Minibinder design against a Collinsella HPr domain-containing protein

Target sequence: MITISHVILSPQGLHARPIAQLCRCALDHASAIAVATRGNEADARDMVALMGLDARAGDELIITVEGPDEEPCAAAVRELCATAL

Starting binder: SYFRRKIEEIVDSLKSPSDLDAVERRLKELLAEAERAAAQGDPEARRMARVARIQLHALKQVKARAKTASKAEFAKLRSAFKDFVRELLKLESN

This is the structural model for those sequences.
């Protein structure tokens, strides 16, 4: 299991573009990706749940990646956080 | 292009909860068509099959939430789903 902590820098927060990137990443890998903030958690394969987090600039995302391909999956998540969040 | 246009048409055809089953059927049919074209070596069809696959997965989530959604909540789900699909199309563009 790999845990990633990221504070959202994008002024738009967790909006449609990073949600699409997360869902695409989650569906491209065998690993499970969970995104948590402010005591709520969403499976990254569920775009409705991700939108429901209502994560905004300044919020800390705790992202867990666990599975057979967790190393490359987590690398993709880190790049996504650095470029889109 | 053909597949991109069809994906956009399908998402725009979703107006009310009663449309969800028909939209899902159309998307499944388009995905099968795109996968056949991708197997024949069409690189755009491969990219659009990926979009359609993700779109279908998201549509199933929308269907599940729509069962208990108010009219206003469904409008929000519909708008979010359209924005999501449009961002997927941009991510697969070159």
């Amino acid at each position: 299991m790999i845990t990633i902590s990221h504070v959202i820098l994008s002024p738009q927060g967790l909006h449609a573009r990073p949600i699409a990137q997360l869902c695409r990443c989650a569906l491209d890998h065998a690993s499970a990706i969970a995104v948590a903030t402010r005591g709520n958690e969403a499976d990254a394969r569920d775009m409705v749940a991700l939108m429901g987090l209502d994560a905004r600039a300044g919020d800390e995302l705790i992202i867990t990646v666990e599975g057979p391909d967790e190393e490359p999956c987590a690398a993709a998540v880190r790049e996504l956080c650095a470029t889109a969040l | 292009s053909y597949f991109r246009r069809k994906i956009e048409e399908i998402v725009d055809s979703l107006k009310s909860p009663s449309d969800l089953d028909a939209v899902e059927r159309r998307l499944k049919e388009l995905l099968a068509e795109a996968e056949r074209a991708a197997a024949q070596g069409d690189p755009e069809a491969r990219r659009m099959a990926r979009v359609a696959r993700i779109q279908l997965h998201a549509l199933k989530q929308v269907k599940a939430r729509a069962k208990t959604a108010s009219k206003a909540e469904f409008a929000k789900l519909r708008s979010a789903f359209k924005d999501f699909v449009r961002e997927l199309l941009k991510l697969e563009s070159n």

All structures and binding outcomes here were computed, and none was measured.

Round 1 tried I54->D + E87->W. Binder I54 lay against target R24 and L27, while E87 touched target A16 and formed a salt bridge with R17. The changes decreased the binder's predicted affinity. Both new residues kept those neighbors, but the bridge was gone, and a carboxylate beside leucine probably added a cost.

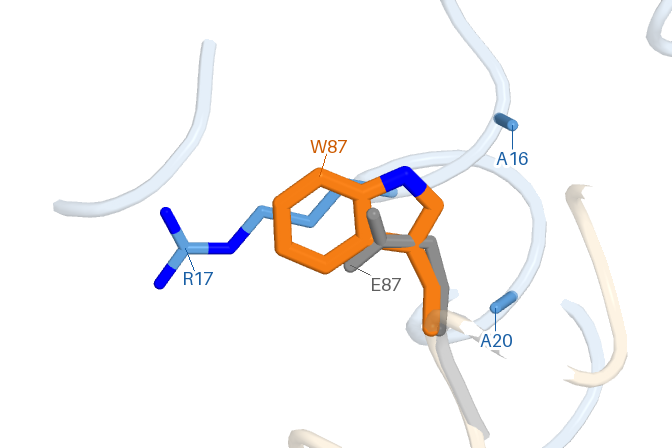
Binder E87->W near target A16, R17 and A20, with the old side chain gray, the new one orange and target residues blue. The close-ups each come from a single predicted structure, whose polar contacts are dashed; some don't hold up in repeat predictions, and the text doesn't count them.

Round 2 tried V62->L + F84->N. Binder V62 grazed target M47 and V48, and F84 sat among target I19, A20, C23 and M47. The modelled complex weakened greatly. No reliable pose emerged, possibly because polar asparagine suited that hydrophobic patch poorly.

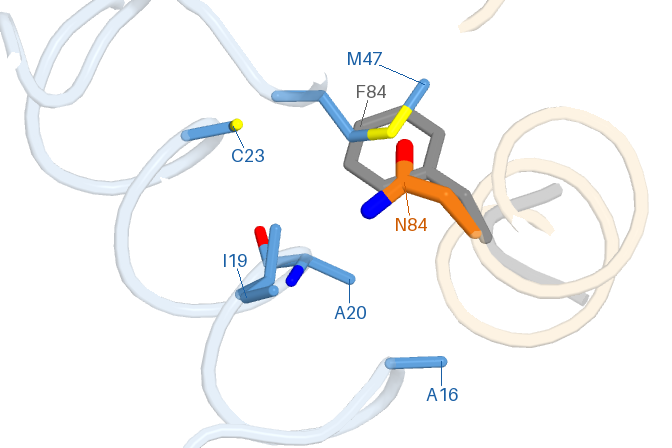
Binder F84->N near target I19, A20, C23 and M47.

Round 3 tried I54->F + E87->D, replacing the isoleucine on target R24 and L27 and the glutamate bridging to target R17. The predicted effect on binding was strongly detrimental. F54 kept both neighbors, but binder R50 stopped packing against target R24. D87 hydrogen-bonded to the target R17 backbone, perhaps being too short to preserve the salt bridge.

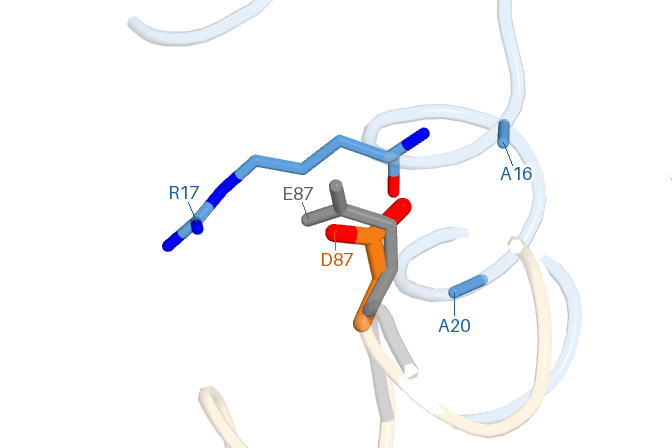
Binder E87->D near target A16, R17 and A20.

Round 4 tried L88->D + E92->Q. Binder L88 touched target A20, and E92 paired with target R24. By prediction, this variant may well have bound less tightly than the parent sequence. D88 took over the salt bridge while Q92 merely touched R24, suggesting that relocating the charge did not repay the lost nonpolar contact.

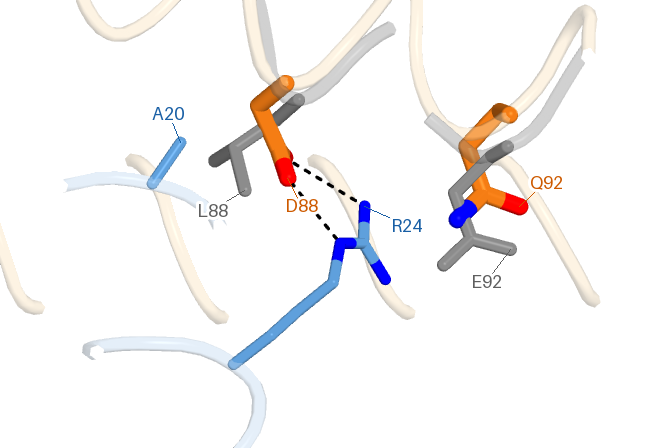
Binder L88->D + E92->Q near target A20 and R24.

Round 5 tried Q61->N + A80->G, at residues touching target D46 and M51, respectively. The changes increased predicted affinity, and both entered the parent sequence. N61 still met D46, G80 only brushed target M47 and M51, and binder F81 lost its contact with M47. These contacts did not explain the gain.

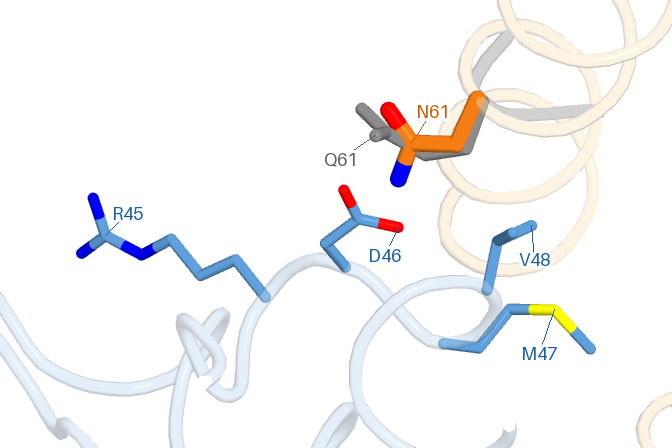
Binder Q61->N near target R45, D46, M47 and V48.

Round 6 tried A22->S + H57->Y + A58->Q + K90->D. Binder H57 touched target L27 and hydrogen-bonded to the R45 backbone. A58 grazed target M47, K90 grazed target R17, and A22 had no lasting contact. Owing to these changes, the modelled complex strengthened, and all four were carried forward.

Y57 rested on target L27 and R45, while Q58 packed against target M47 and hydrogen-bonded to the R45 and M47 backbones. D90 replaced a like charge near target R17 with a salt bridge. S22 stayed uninvolved, and binder L88 left target A20. The new polar pairings plausibly helped, though no change was isolated.

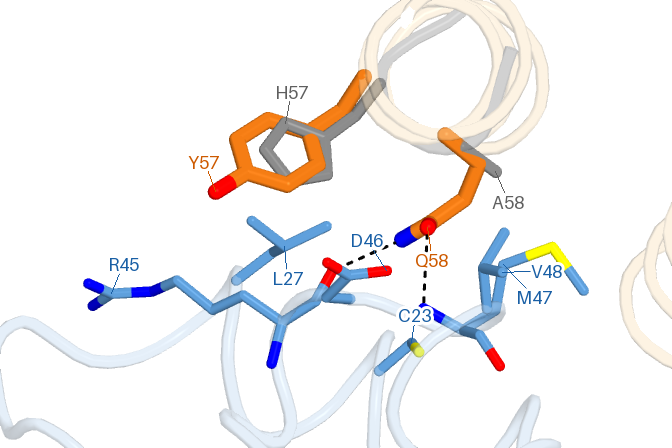
Binder A58->Q + H57->Y near target L27, R45 and M47.

Round 7 tried K76->Q + E87->S + L91->F + E92->Q. Binder K76 grazed target M51, E87 and E92 bridged to target R17 and R24, and L91 covered target R17, A20, Q21 and R24. The effect on computed binding was detrimental. Q76 and F91 kept their neighbors, but both bridges disappeared, as did that from binder R65 to target D46. Those losses probably outweighed contacts gained by binder N61 and F81.

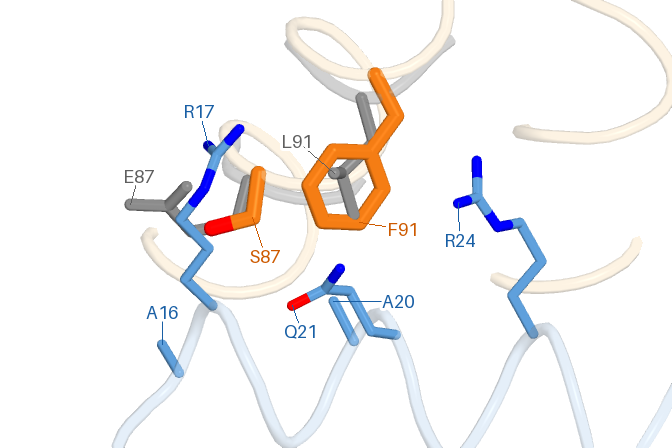
Binder L91->F + E87->S near target R17, A20, Q21 and R24.

Round 8 tried F84->M + E87->R, replacing the ring on the target's hydrophobic patch and an acid paired with target R17. The variant was predicted to bind far less tightly than the parent sequence. It could not be placed confidently, and repulsion between the new arginine and R17 was one possible cause.

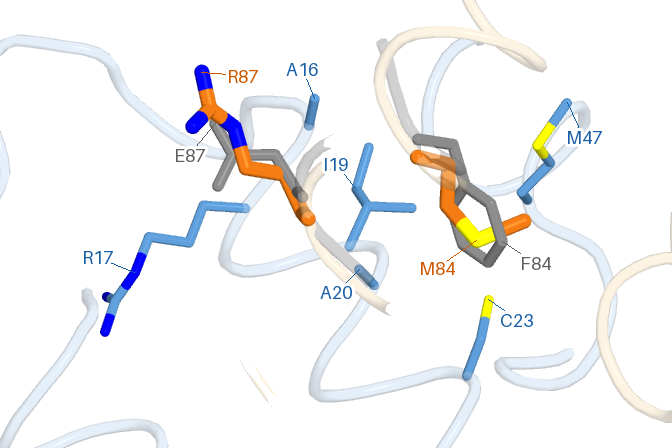
Binder F84->M + E87->R near target R17, I19, C23 and M47.

Round 9 tried R50->K + R65->V + F84->L + E87->A. Binder R50, R65 and E87 bridged to target D28, D46 and R17, respectively, and F84 covered the hydrophobic patch. The changes sharply decreased predicted affinity. K50 kept its bridge, V65 and A87 made only glancing contacts, and L84 fell short of target C23. Losing two charge pairs along with some packing likely explained the drop.

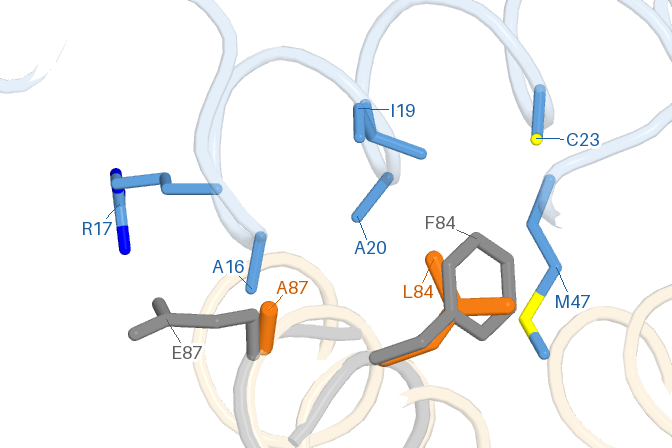
Binder F84->L + E87->A near target R17, I19, C23 and M47.

Round 10 tried V51->A + I54->V. Binder V51 had no persistent contact, and I54 touched target R24 and L27. The modelled complex stayed about as stable as before, so the parent sequence was retained. A51 remained uninvolved and V54 touched only L27, suggesting that this position's R24 contact was dispensable.

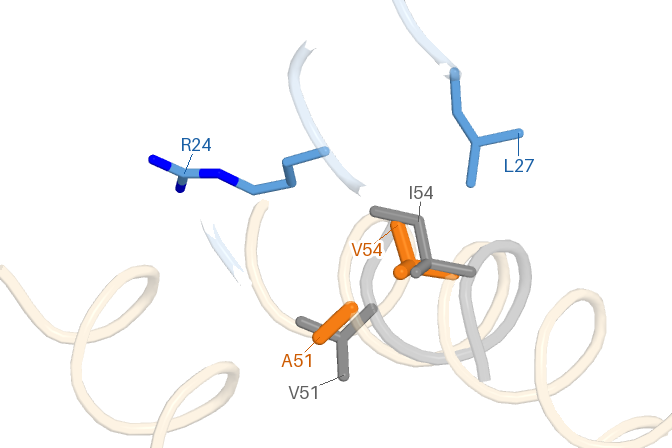
Binder I54->V + V51->A with target R24 and L27.

Round 11 tried Y57->W + Q58->A + A75->K + S93->E. Binder Y57 lay on target L27 and R45, Q58 bonded to the target R45 and M47 backbones, and the other two lacked steady contacts. The predicted effect on binding was neutral, and nothing was kept. A58 lost the hydrogen bonds but still touched M47, while W57 also reached target A26. Added packing, including binder R50 and R53 on target L27, may have compensated.

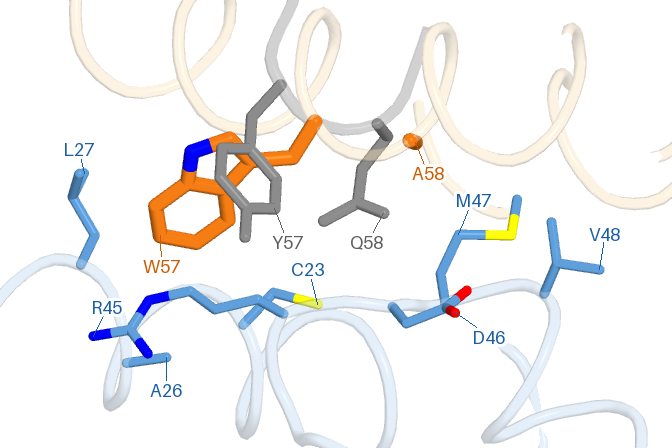
Binder Y57->W + Q58->A near target A26, L27, R45 and M47.

Round 12 tried I54->V + F84->Y, at residues resting on target R24 and L27 and on the hydrophobic patch, respectively. As modelled, the variant may well have bound less tightly than the parent sequence. Y84 kept the ring's contacts, while binder V54 and R50 no longer packed against R24. Since V54 had been tolerated in round 10, suspicion fell on placing tyrosine's hydroxyl in nonpolar surroundings.

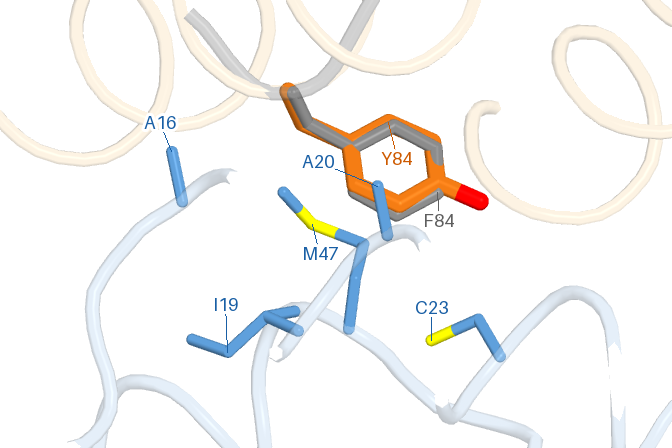
Binder F84->Y near target I19, A20, C23 and M47.

Round 13 tried Q58->Y + E87->R. Binder Q58 bonded to the target backbone at R45 and M47, and E87 paired with target R17. The changes greatly decreased predicted affinity. With no dependable pose, crowding by tyrosine and repulsion between arginines remained conjectures.

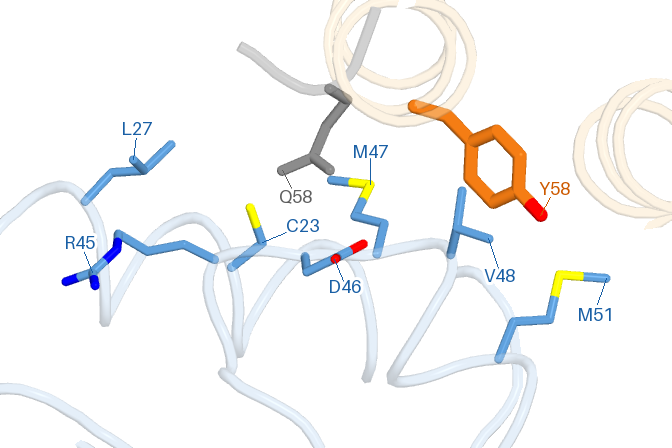
Binder Q58->Y near target L27, R45 and M47.

Round 14 tried D83->G + F84->Y. Binder D83 skimmed target A16, and F84 occupied the hydrophobic patch. Owing to the pair, the computed complex weakened greatly. Both positions kept their contacts, while binder I54 lost target R24 and binder F81 regained target M47. Glycine may have loosened the binder's fourth helix, compounding any cost of the hydroxyl.

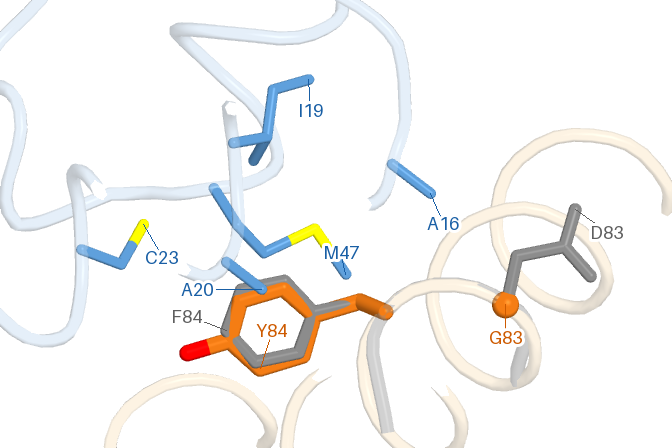
Binder F84->Y + D83->G near target A16, I19, C23 and M47.

Round 15 tried Q58->I + L91->N. Binder Q58 engaged target R45 and M47, and L91 spanned target R17, A20, Q21 and R24. The predicted effect on binding was severely detrimental. No trustworthy pose resulted. Isoleucine's side chain could not hydrogen-bond, and asparagine was probably a poor substitute for leucine's nonpolar surface.

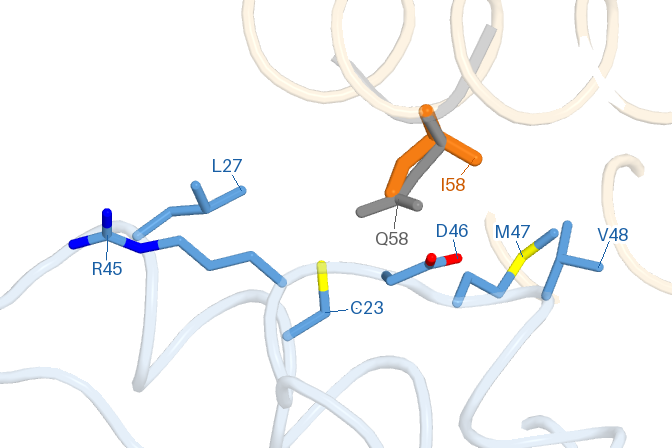
Binder Q58->I near target C23, R45 and M47.

Round 16 tried R50->D + I54->T + E87->G + L91->I. Binder R50 and E87 bridged to target D28 and R17, I54 touched target R24 and L27, and L91 lay across target R17, A20, Q21 and R24. The variant was expected to bind less tightly than the parent sequence. D50 disengaged, T54 and G87 made only faint contacts, and I91 lost R17. The missing bridges and thinner packing there probably both contributed.

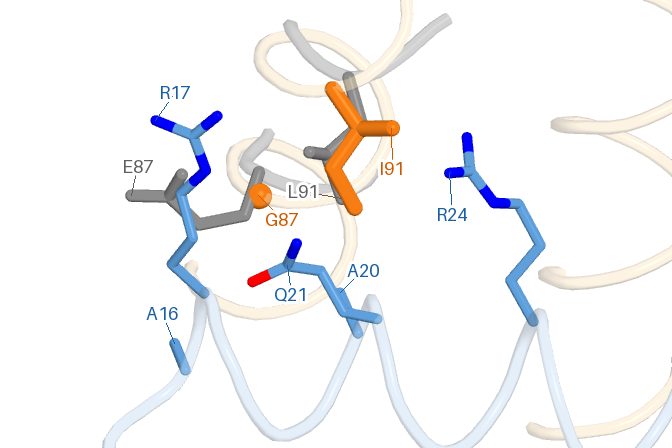
Binder L91->I + E87->G near target R17, A20, Q21 and R24.

Round 17 tried D12->E + Y57->H + Q58->L + F84->V. Binder D12 had no stable contact, Y57 touched target L27 and R45, Q58 bonded to target R45 and M47, and F84 covered the hydrophobic patch. The changes left predicted affinity about the same and were not kept. V84 lost target C23 but gained A16, while L58 packed against target C23 and M47. Binder H57 and N61 supplied hydrogen bonds to the target R45 and M47 backbones. Neighboring residues thus appeared to cover for the missing ring and glutamine.

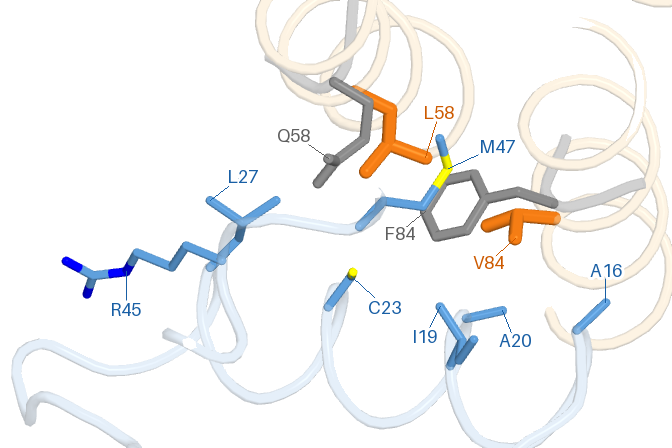
Binder F84->V + Q58->L near target A16, I19, C23 and M47.

The best predicted design was the parent sequence from round 6, carrying A22->S + H57->Y + A58->Q + Q61->N + A80->G + K90->D: SYFRRKIEEIVDSLKSPSDLDSVERRLKELLAEAERAAAQGDPEARRMARVARIQLYQLKNVKARAKTASKAEFAKLRSGFKDFVRELLDLESN

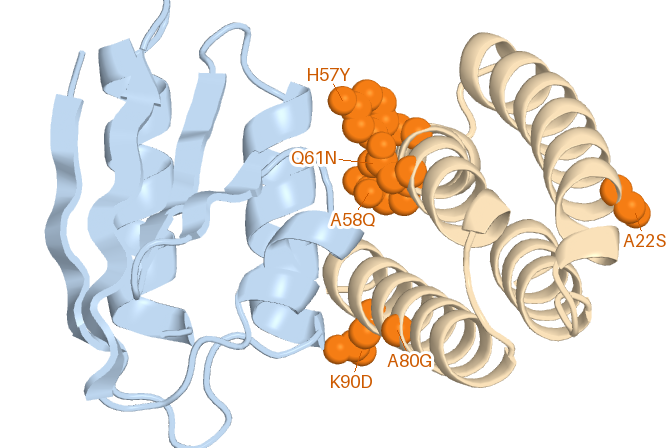
The final complex, with the target pale blue, the binder pale orange and side chains differing from the start as orange spheres.

Overall, the predictions favored a nonpolar center on the binder's third and fourth helices. This comprised F84 on target I19, A20, C23 and M47, leucine at 91 over target A20, and isoleucine or valine at 54 with an aromatic residue at 57 against target L27. Glutamine at binder 58 suited the target backbone at R45 and M47, though alanine or leucine was tolerated alongside other changes. Around this center they favored complementary charges: binder E87 and D90 for target R17, E92 for target R24, R50 for target D28 and R65 for target D46.

The predictions disfavored variants that gave up these salt bridges or put polar groups at binder 54, 84, 88 or 91. Every variant replacing E87 fared worse, and a smaller residue at 84 held level only when leucine at 58 covered target C23. Because changes always came in groups, these preferences for individual positions remained inferences.